Editing a minibinder against a kinase association-domain protein from Edwardsiella ictaluri

The binder covered a mixed surface: an aromatic-rich hydrophobic patch, a helix carrying tyrosine and arginine, and a loop with both nonpolar and charged side chains. This surface belongs to the calcium/calmodulin-dependent protein kinase II association-domain domain-containing protein of Edwardsiella ictaluri. All structures and binding effects described here were computed, not measured.

The target sequence, possibly one domain of that protein: MKKIYLITVVSAWMVNPVSAATEQCVSVDPQQIAALFDQWNAALKTGDAQKVVDTYLPDAVLLPTVSAQTRYTQKERLDDFSYFLARKPVGVIDSRTIKIDCNTATDTGTYTFTFTFADRSSAAARYTFTYAWNGQTWKIATHHSSLMPSS

The starting 94-residue minibinder: SKIDLNNEEDRELYEETLELIKQLEEVIDEISDEDKEKKELYEDQVILAYLALKKGEREALEDLGEIIKKILETGDIEKYQEDIKNFFNKHFFV

Modelled complex:
């Protein structure tokens, strides 16, 4: 009875349960979500644009920092990162807020990139990464970045 | 927008950019090996310029060409480092 009741409580009023998906939500904590940025940032350090793009869902949406053109495809994202990686970027989180929901999470804040090739500079930006559980791992579902406003 | 080499104006832009790169390479040959930091700045600009050609975006090639012309006219690449940073942030930032 205890085992059956644990499963059937939700179905008492819903035959094909939406089962509120609460038992289908993967367990995750904020440090695990924070580590997803570290994986993306480590992929930047490899200089391999495909490794960076592999952290995104195949249908991820990227709103890049300075281009008006939204990136909807893996090919578009791969092209963007192939040129961005030429600057040898390293990201550092300056501020962060993580929120976790069922099989989705957001990491929102500000980061600074240091570049070690060609321009040898830094740039600060605002970001949001939206993550989704794909059944095996967490991937980037959306990524929005914008330059810090001047004054 | 991508350049189209079937378009005469875009082909002229592409060829002008190549000529500017060759002029930068000639400057590099004249820089003393003892002035390593200055030489590296020019070498980095050549690499950047070839990357911009490969990317093939009209606005990037126009912006880059203006910066290179100023560098060549003044002989002072250090003066234009902020312009180069702004170029990267405009055209090479994801």
């Amino acid at each position: 009875m205890k085992k059956i009741y644990l499963i059937t409580v939700v179905s008492a009023w819903m035959v094909n349960p939406v089962s509120a998906a609460t038992e289908q939500c993967v367990s995750v904590d904020p440090q695990q979500i924070a580590a997803l940025f570290d994986q993306w940032n480590a992929a930047l350090k490899t200089g391999d644009a495909q490794k960076v793009v592999d952290t995104y869902l195949p249908d991820a949406v990227l709103l890049p920092t300075v281009s008006a053109q939204t990136r909807y495809t893996q090919k578009e994202r791969l092209d963007d990162f192939s040129y961005f990686l030429a600057r040898k970027p390293v990201g550092v989180i300056d501020s962060r807020t993580i929120k976790i929901d069922c099989n989705t999470a957001t990491d929102t804040g500000t980061y600074t990139f240091t570049f070690t090739f060609a321009d040898r500079s830094s740039a600060a930006a605002r970001y949001t990464f939206t993550y989704a559980w794909n059944g095996q791992t967490w991937k980037i579902a959306t990524h929005h970045s914008s330059l810090m406003p001047s004054s | 927008s991508k350049i189209d080499l079937n378009n005469e104006e875009d082909r002229e832009l592409y060829e002008e950019t190549l000529e500017l790169i060759k002029q930068l390479e000639e400057v590099i040959d004249e820089i003393s090996d003892e002035d390593k930091e200055k030489k590296e700045l020019y070498e980095d600009q050549v690499i950047l310029a070839y990357l911009a050609l490969k990317k093939g975006e009209r606005e990037a090639l126009e912006d880059l060409g203006e910066i290179i012309k100023k560098i060549l006219e003044t002989g002072d690449i250090e003066k234009y480092q902020e312009d180069i940073k702004n170029f990267f942030n405009k055209h090479f930032f994801v």

At the start, the binder's second helix set Asp44 and Ile47 against the target loop around Phe117, and Lys55 against target Tyr83. Its fourth helix met target Arg87, and its C-terminal tail laid Phe93 and Val94 on the hydrophobic patch. Each step was made on the working design, the best one up to that point, and compared with it.

Step 1, p.Lys55Met in the second helix, was computed to be unfavorable. Methionine still lay against target Tyr83, but the hydrogen bond from the binder backbone to that residue disappeared. Losing that bond or the positive charge may have been the cost.

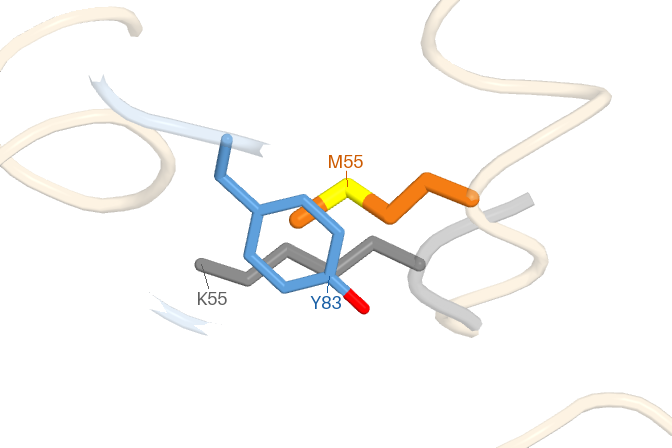
The edit p.Lys55Met beside target Tyr83, with the old side chain gray, the new one orange and the target blue. These views use one predicted model apiece and draw its polar contacts as dashes; the description keeps to bonds found in a majority of the models.

Step 2, p.Ile47Trp in the same helix, left predicted binding about the same. The indole kept isoleucine's contact with target Phe117 and reached target Ala86. Elsewhere, binder Leu51 met target Tyr83, while binder Phe88 left target Ala118. The added bulk brought no clear benefit, so isoleucine stayed.

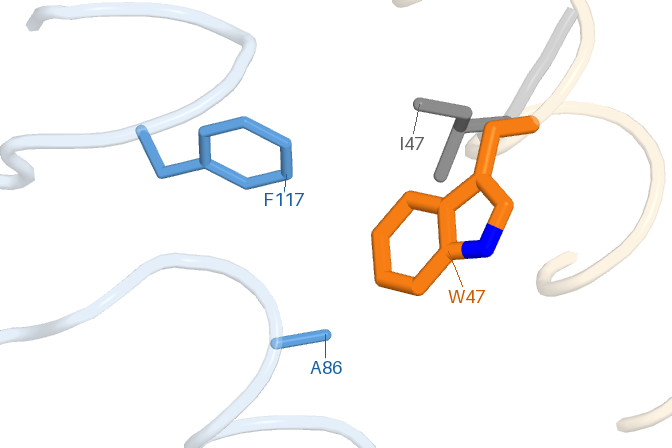
The edit p.Ile47Trp with target Ala86 and Phe117.

Step 3, p.Phe93Tyr in the tail, gave a predicted loss. Phenylalanine had nestled among target Thr65, Val66, Phe84, Phe113, Phe115, Ala123 and Leu147. Tyrosine lost Phe113 and Phe115, and binder Phe92 gave up its backbone hydrogen bond to target Arg87. The hydroxyl probably suited these nonpolar surroundings poorly, and a new salt bridge from binder Glu40 to target Arg120 did not compensate.

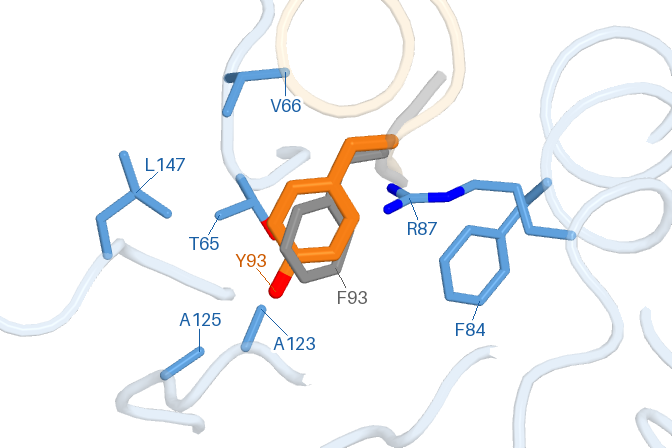
The edit p.Phe93Tyr among target Thr65, Val66, Phe84, Ala123 and Leu147.

In step 4, p.Asp44Leu in the second helix was computed to be favorable. Aspartate had touched target Ala118 and formed a salt bridge with Arg120. Leucine gave up the bridge but rested on target Arg87, Phe117 and Ala118. Binder Glu40 also settled onto the loop, hydrogen-bonding to the Ala118 backbone, although binder Phe88 lost part of its hold. Broader packing apparently outweighed the charge pair, and Leu44 entered the working design.

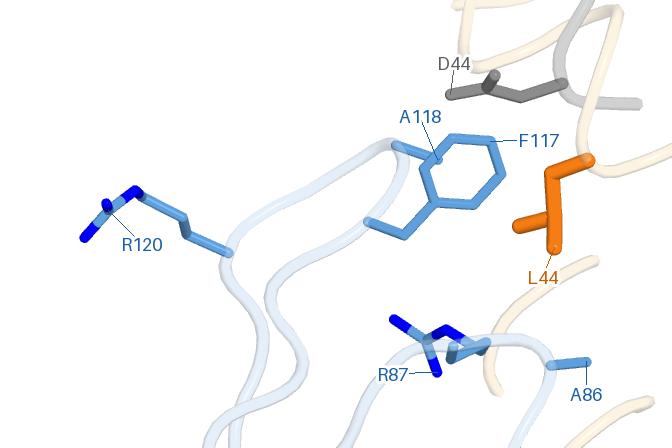
The edit p.Asp44Leu with target Arg87, Phe117, Ala118 and Arg120.

Step 5, p.Glu19Ser in the first helix, was computed to be neutral. Neither side chain made lasting contact with the target, and the edit was not kept.

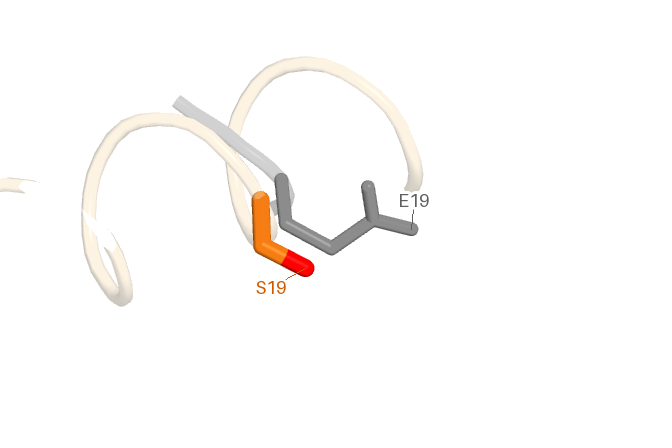
The edit p.Glu19Ser, with no target residue near enough to draw.

Step 6, p.Lys55Arg, produced a large predicted loss. Arginine leaned on target Tyr83 as lysine had, but brought its charge close to target Arg71. Repulsion is a plausible cause: even an edit that conserves charge can change where that charge sits.

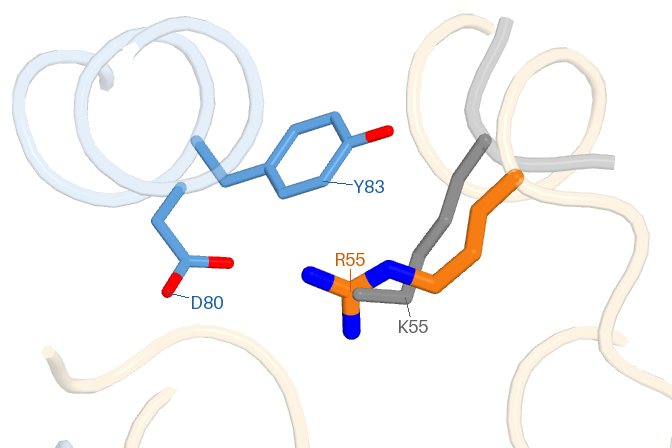
The edit p.Lys55Arg with target Asp80 and Tyr83.

Step 7, p.Leu41Ile/p.Glu43Gln/p.Leu44Glu in the second helix, gave a design predicted to bind much more tightly. Glu44 kept leucine's packing against target Phe117 and Ala118, hydrogen-bonded to the Ala118 backbone and restored the salt bridge with Arg120. Being longer than aspartate, glutamate could plausibly supply both packing and charge pairing. Binder position 41 shifted from target Ala118 to Arg120, while position 43 lost a marginal contact with Phe117.

Nearby, binder Gln45 took over the hold on target Ala118 from binder Glu40, and binder Leu48 met target Ala86. No single edit could be credited, and all three were carried forward.

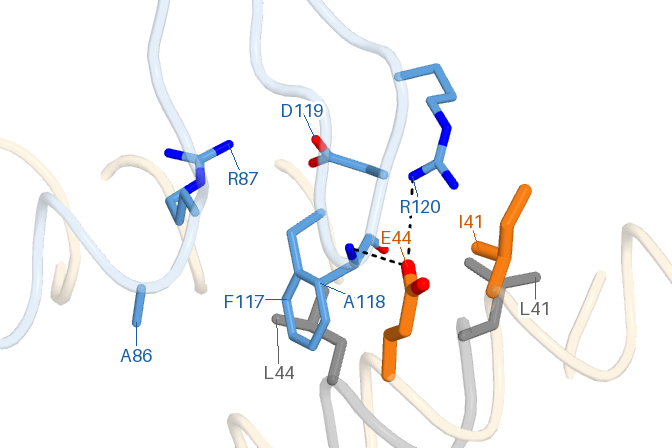
The edits p.Leu44Glu and p.Leu41Ile with target Phe117, Ala118, Asp119 and Arg120.

For step 8, p.Phe88Met/p.Lys90Glu/p.Phe92Asn in the fourth helix and tail, the predicted effect was strongly negative. The variant could not be placed reliably on the target, so its contacts were unknown. Previously, Phe88 had covered target Arg87 and Ala118, Phe92 had covered target Tyr83 and Arg87, and Lys90 had only grazed target Val66. Removing both rings may have taken away an anchor.

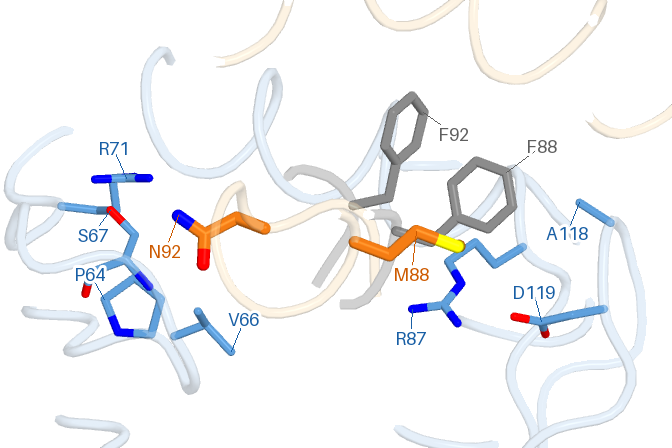
The edits p.Phe88Met and p.Phe92Asn, overlaid on the earlier design's pose, near target Val66, Arg87 and Ala118.

Step 9, p.Glu19Ser/p.Glu25Gln/p.Ile28Val, made no appreciable difference to predicted binding. None of these first-helix positions engaged the target steadily, before or after. Some contacts shifted elsewhere without evident consequence, and the working design stood.

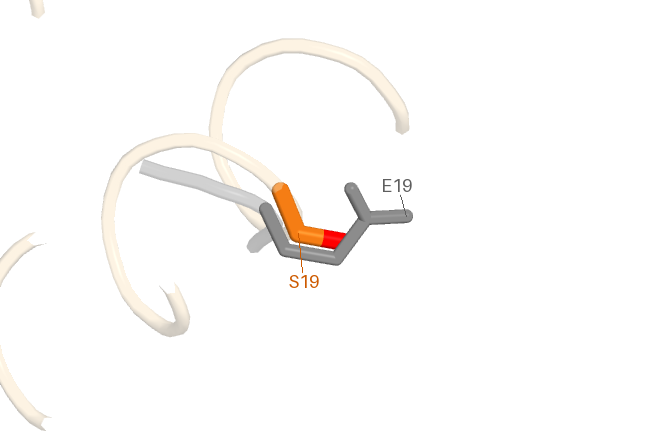
The edit p.Glu19Ser, with no target residue within drawing range.

Step 10, p.Gln45Phe/p.Lys90Phe/p.Phe92Tyr, yielded a variant predicted to bind more weakly. Phe90 made fuller contact with target Val66 than lysine had, and Tyr92 added target Ala86. However, Phe45 scarcely reached target Ala118, and its ring could not replace glutamine's hydrogen bond to that backbone. This was a likely cost, though the step did not isolate it.

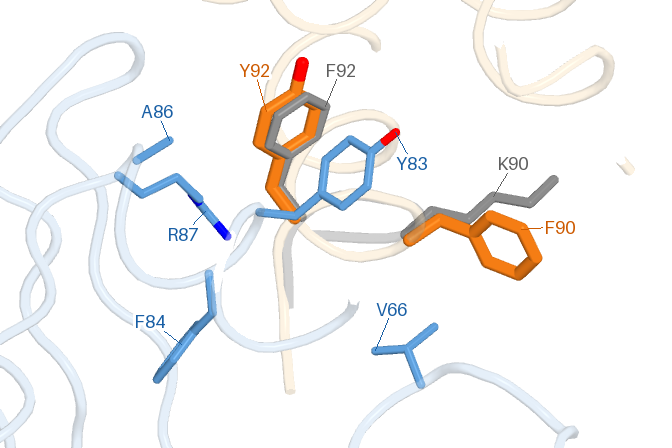
The edits p.Phe92Tyr and p.Lys90Phe with target Val66, Tyr83, Ala86 and Arg87.

Step 11, p.Lys2Asp/p.Phe93Met/p.Val94Ser at the two ends of the chain, was computed to be roughly neutral. Position 2 lost a glancing contact with target Asp79. Met93 stayed on the hydrophobic patch, keeping target Phe115 but losing Phe113 and Ala123. Ser94 gave up valine's contact with target Leu62 while adding hydrogen bonds to Asp80 and the Thr65 backbone. Polar gains may have balanced the thinner packing. The edits were not retained.

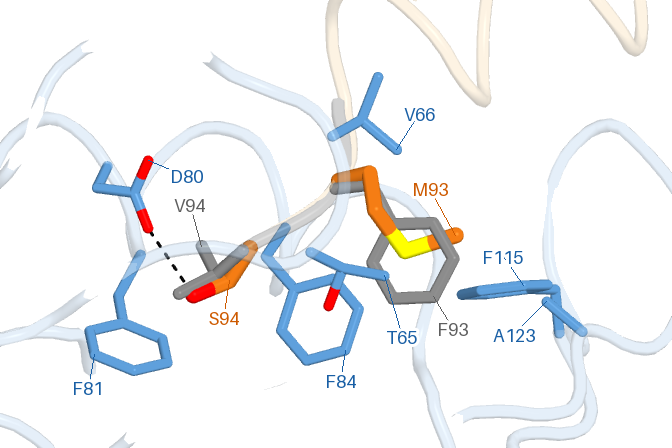
The edits p.Phe93Met and p.Val94Ser with target Thr65, Asp80, Phe84 and Phe115.

In step 12, p.Phe92Tyr alone left predicted binding essentially unchanged. The ring still lay on target Tyr83 and Arg87 and now touched Ala86 too. This tail position tolerated a hydroxyl, which suggested that the loss in step 10 involved the other edits. Phenylalanine remained.

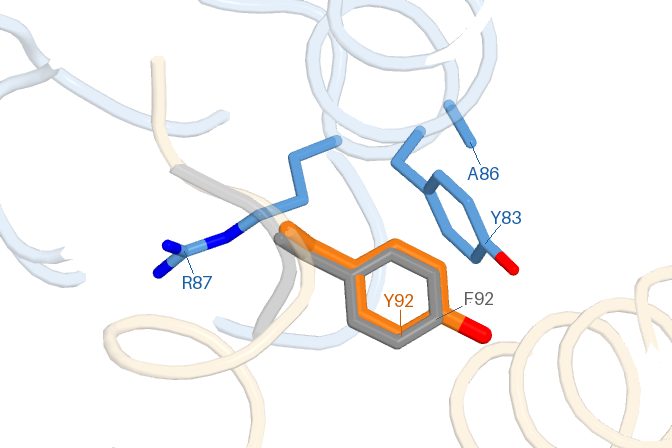
The edit p.Phe92Tyr with target Tyr83, Ala86 and Arg87.

Step 13, p.Val94Asn at the C terminus, had a negative predicted effect. Asparagine stayed against target Phe81 and Phe84, lost Leu62, and added hydrogen bonds to Asp80 and the Thr65 backbone. Serine had made the same contacts in step 11, so contacts alone did not explain the difference. The larger amide may have been costlier to bury, or serine's companion edits may have masked a penalty.

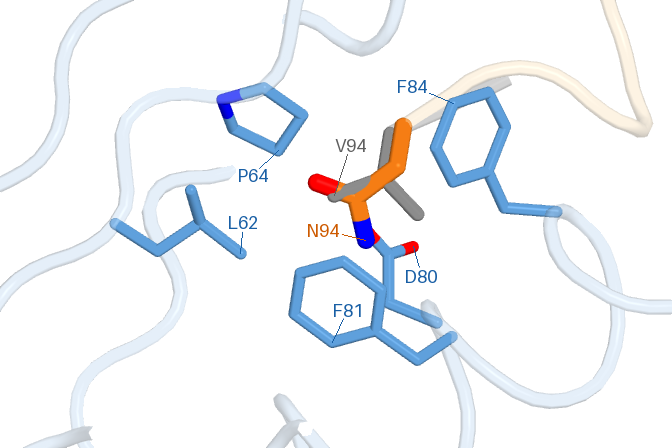
The edit p.Val94Asn with target Leu62, Asp80, Phe81 and Phe84.

Step 14, p.Ile47Phe/p.Phe92Tyr/p.Phe93Tyr, was computed to be unfavorable. Phe47 met target Phe117 just as isoleucine had, Tyr92 added target Ala86, and Tyr93 again lost target Phe113. Given steps 3 and 12, the hydroxyl at position 93 was the likeliest cause.

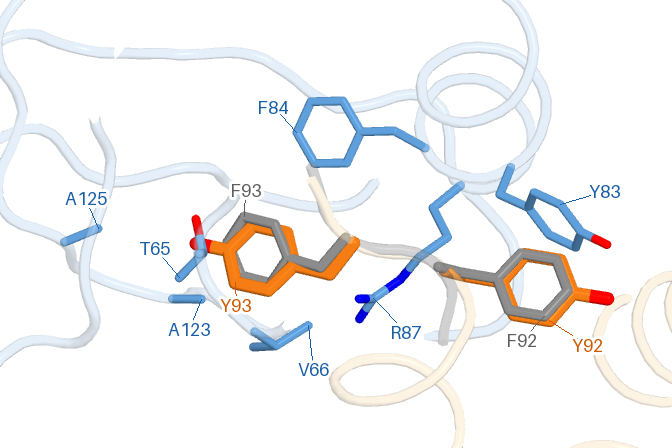
The edits p.Phe93Tyr and p.Phe92Tyr with target Val66, Tyr83, Phe84 and Arg87.

Step 15, p.Lys55Phe/p.Phe88Ile/p.Asn89Lys across the second and fourth helices, brought a large predicted loss. Phe55 touched target Ser82 as well as Tyr83 but carried no charge. Ile88 lost target Ala118 and the backbone hydrogen bond to target Arg87. Lys89 replaced asparagine's hydrogen bond to that arginine with a passing contact. A weaker hold on Arg87 probably contributed, as might the removal of Lys55.

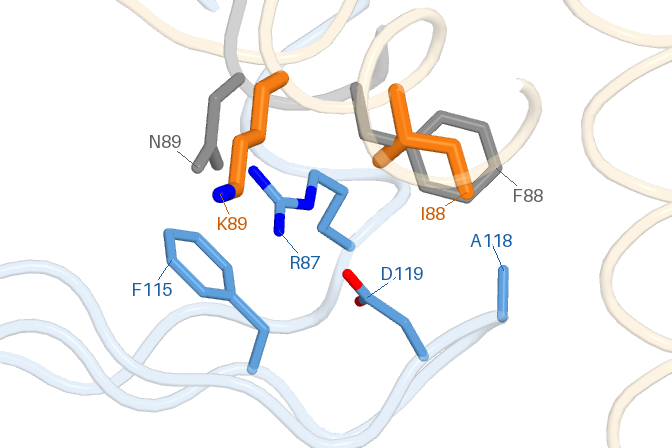
The edits p.Phe88Ile and p.Asn89Lys with target Arg87, Phe115 and Ala118.

With p.Lys85Glu/p.Asn89Leu/p.Val94Gln in step 16, the binder was predicted to bind far more weakly. In the fourth helix, Glu85 loosened lysine's contact with target Ser121 and sat near the acidic target Asp119. Leu89 traded the hydrogen bond to target Arg87 for packing on Val66 and Leu147, and binder Phe88 lost its bond to Arg87 too. Of valine's target partners, Gln94 kept only Phe84. Any of these changes could have mattered.

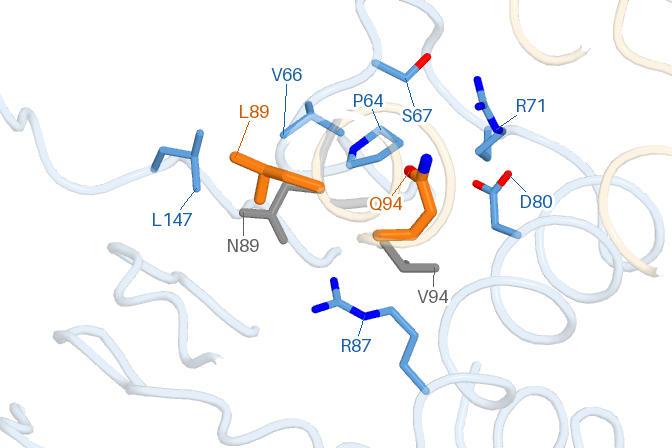
The edits p.Val94Gln and p.Asn89Leu with target Val66, Asp80, Arg87 and Leu147.

Step 17, p.Lys54Arg in the second helix, had a negligible predicted effect. Lysine had only brushed target Tyr83, and arginine found no lasting partner, so little was at stake. The edit was set aside.

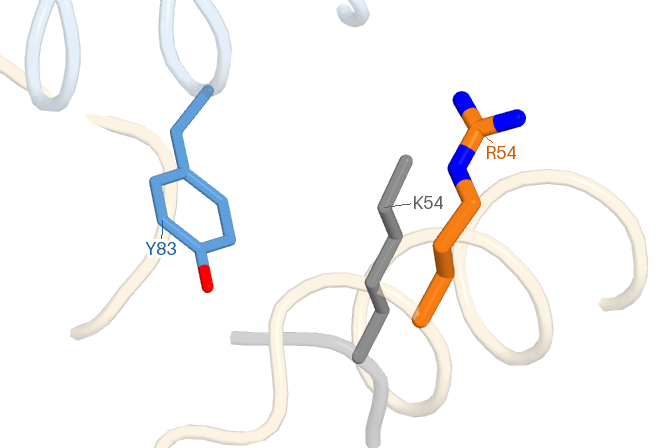
The edit p.Lys54Arg near target Tyr83.

The best design overall came from step 7 and was predicted to bind far more tightly than the start, with a confidently modelled interface. Its net edits were p.Leu41Ile/p.Glu43Gln/p.Asp44Glu, the leucine of step 4 having been superseded.

The final sequence: SKIDLNNEEDRELYEETLELIKQLEEVIDEISDEDKEKKEIYQEQVILAYLALKKGEREALEDLGEIIKKILETGDIEKYQEDIKNFFNKHFFV

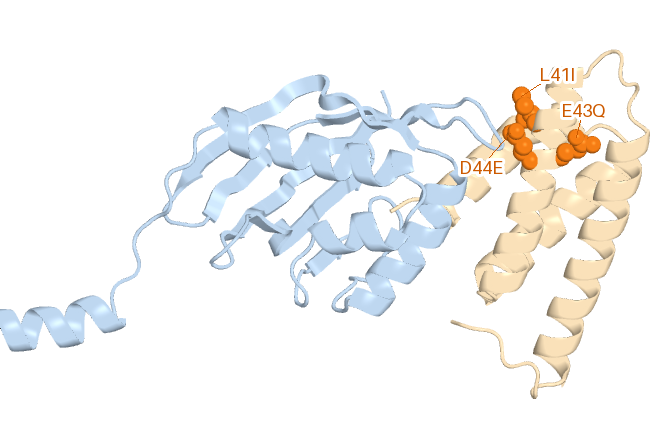
The whole final complex, with the target pale blue, the binder pale orange and side chains that differ from the start as orange spheres.

Along the target loop from Phe117 to Arg120, the predictions favored packing combined with well-placed polar groups. Binder Glu44 paired with Arg120 and joined Gln45 in bonding to the Ala118 backbone, flanked by the nonpolar binder residues Ile41, Ile47 and Leu48. Both predicted gains arose here, although larger rings at position 47 showed no advantage.

On the target helix, the predictions favored lysine at binder position 55 beside Tyr83, over either methionine or arginine. Around target Arg87, they favored aromatic rings at binder positions 88 and 92 and a hydrogen-bonding asparagine at 89, with Lys85 nearby on target Ser121. Disrupting this group accompanied large predicted losses, though only ever in combined edits.

On the hydrophobic patch, the predictions favored keeping binder Phe93 and the compact Val94, with methionine and serine tolerated together. They argued against tyrosine at 93 and amide side chains at 94, and showed no benefit from the edits to the first helix, away from the interface.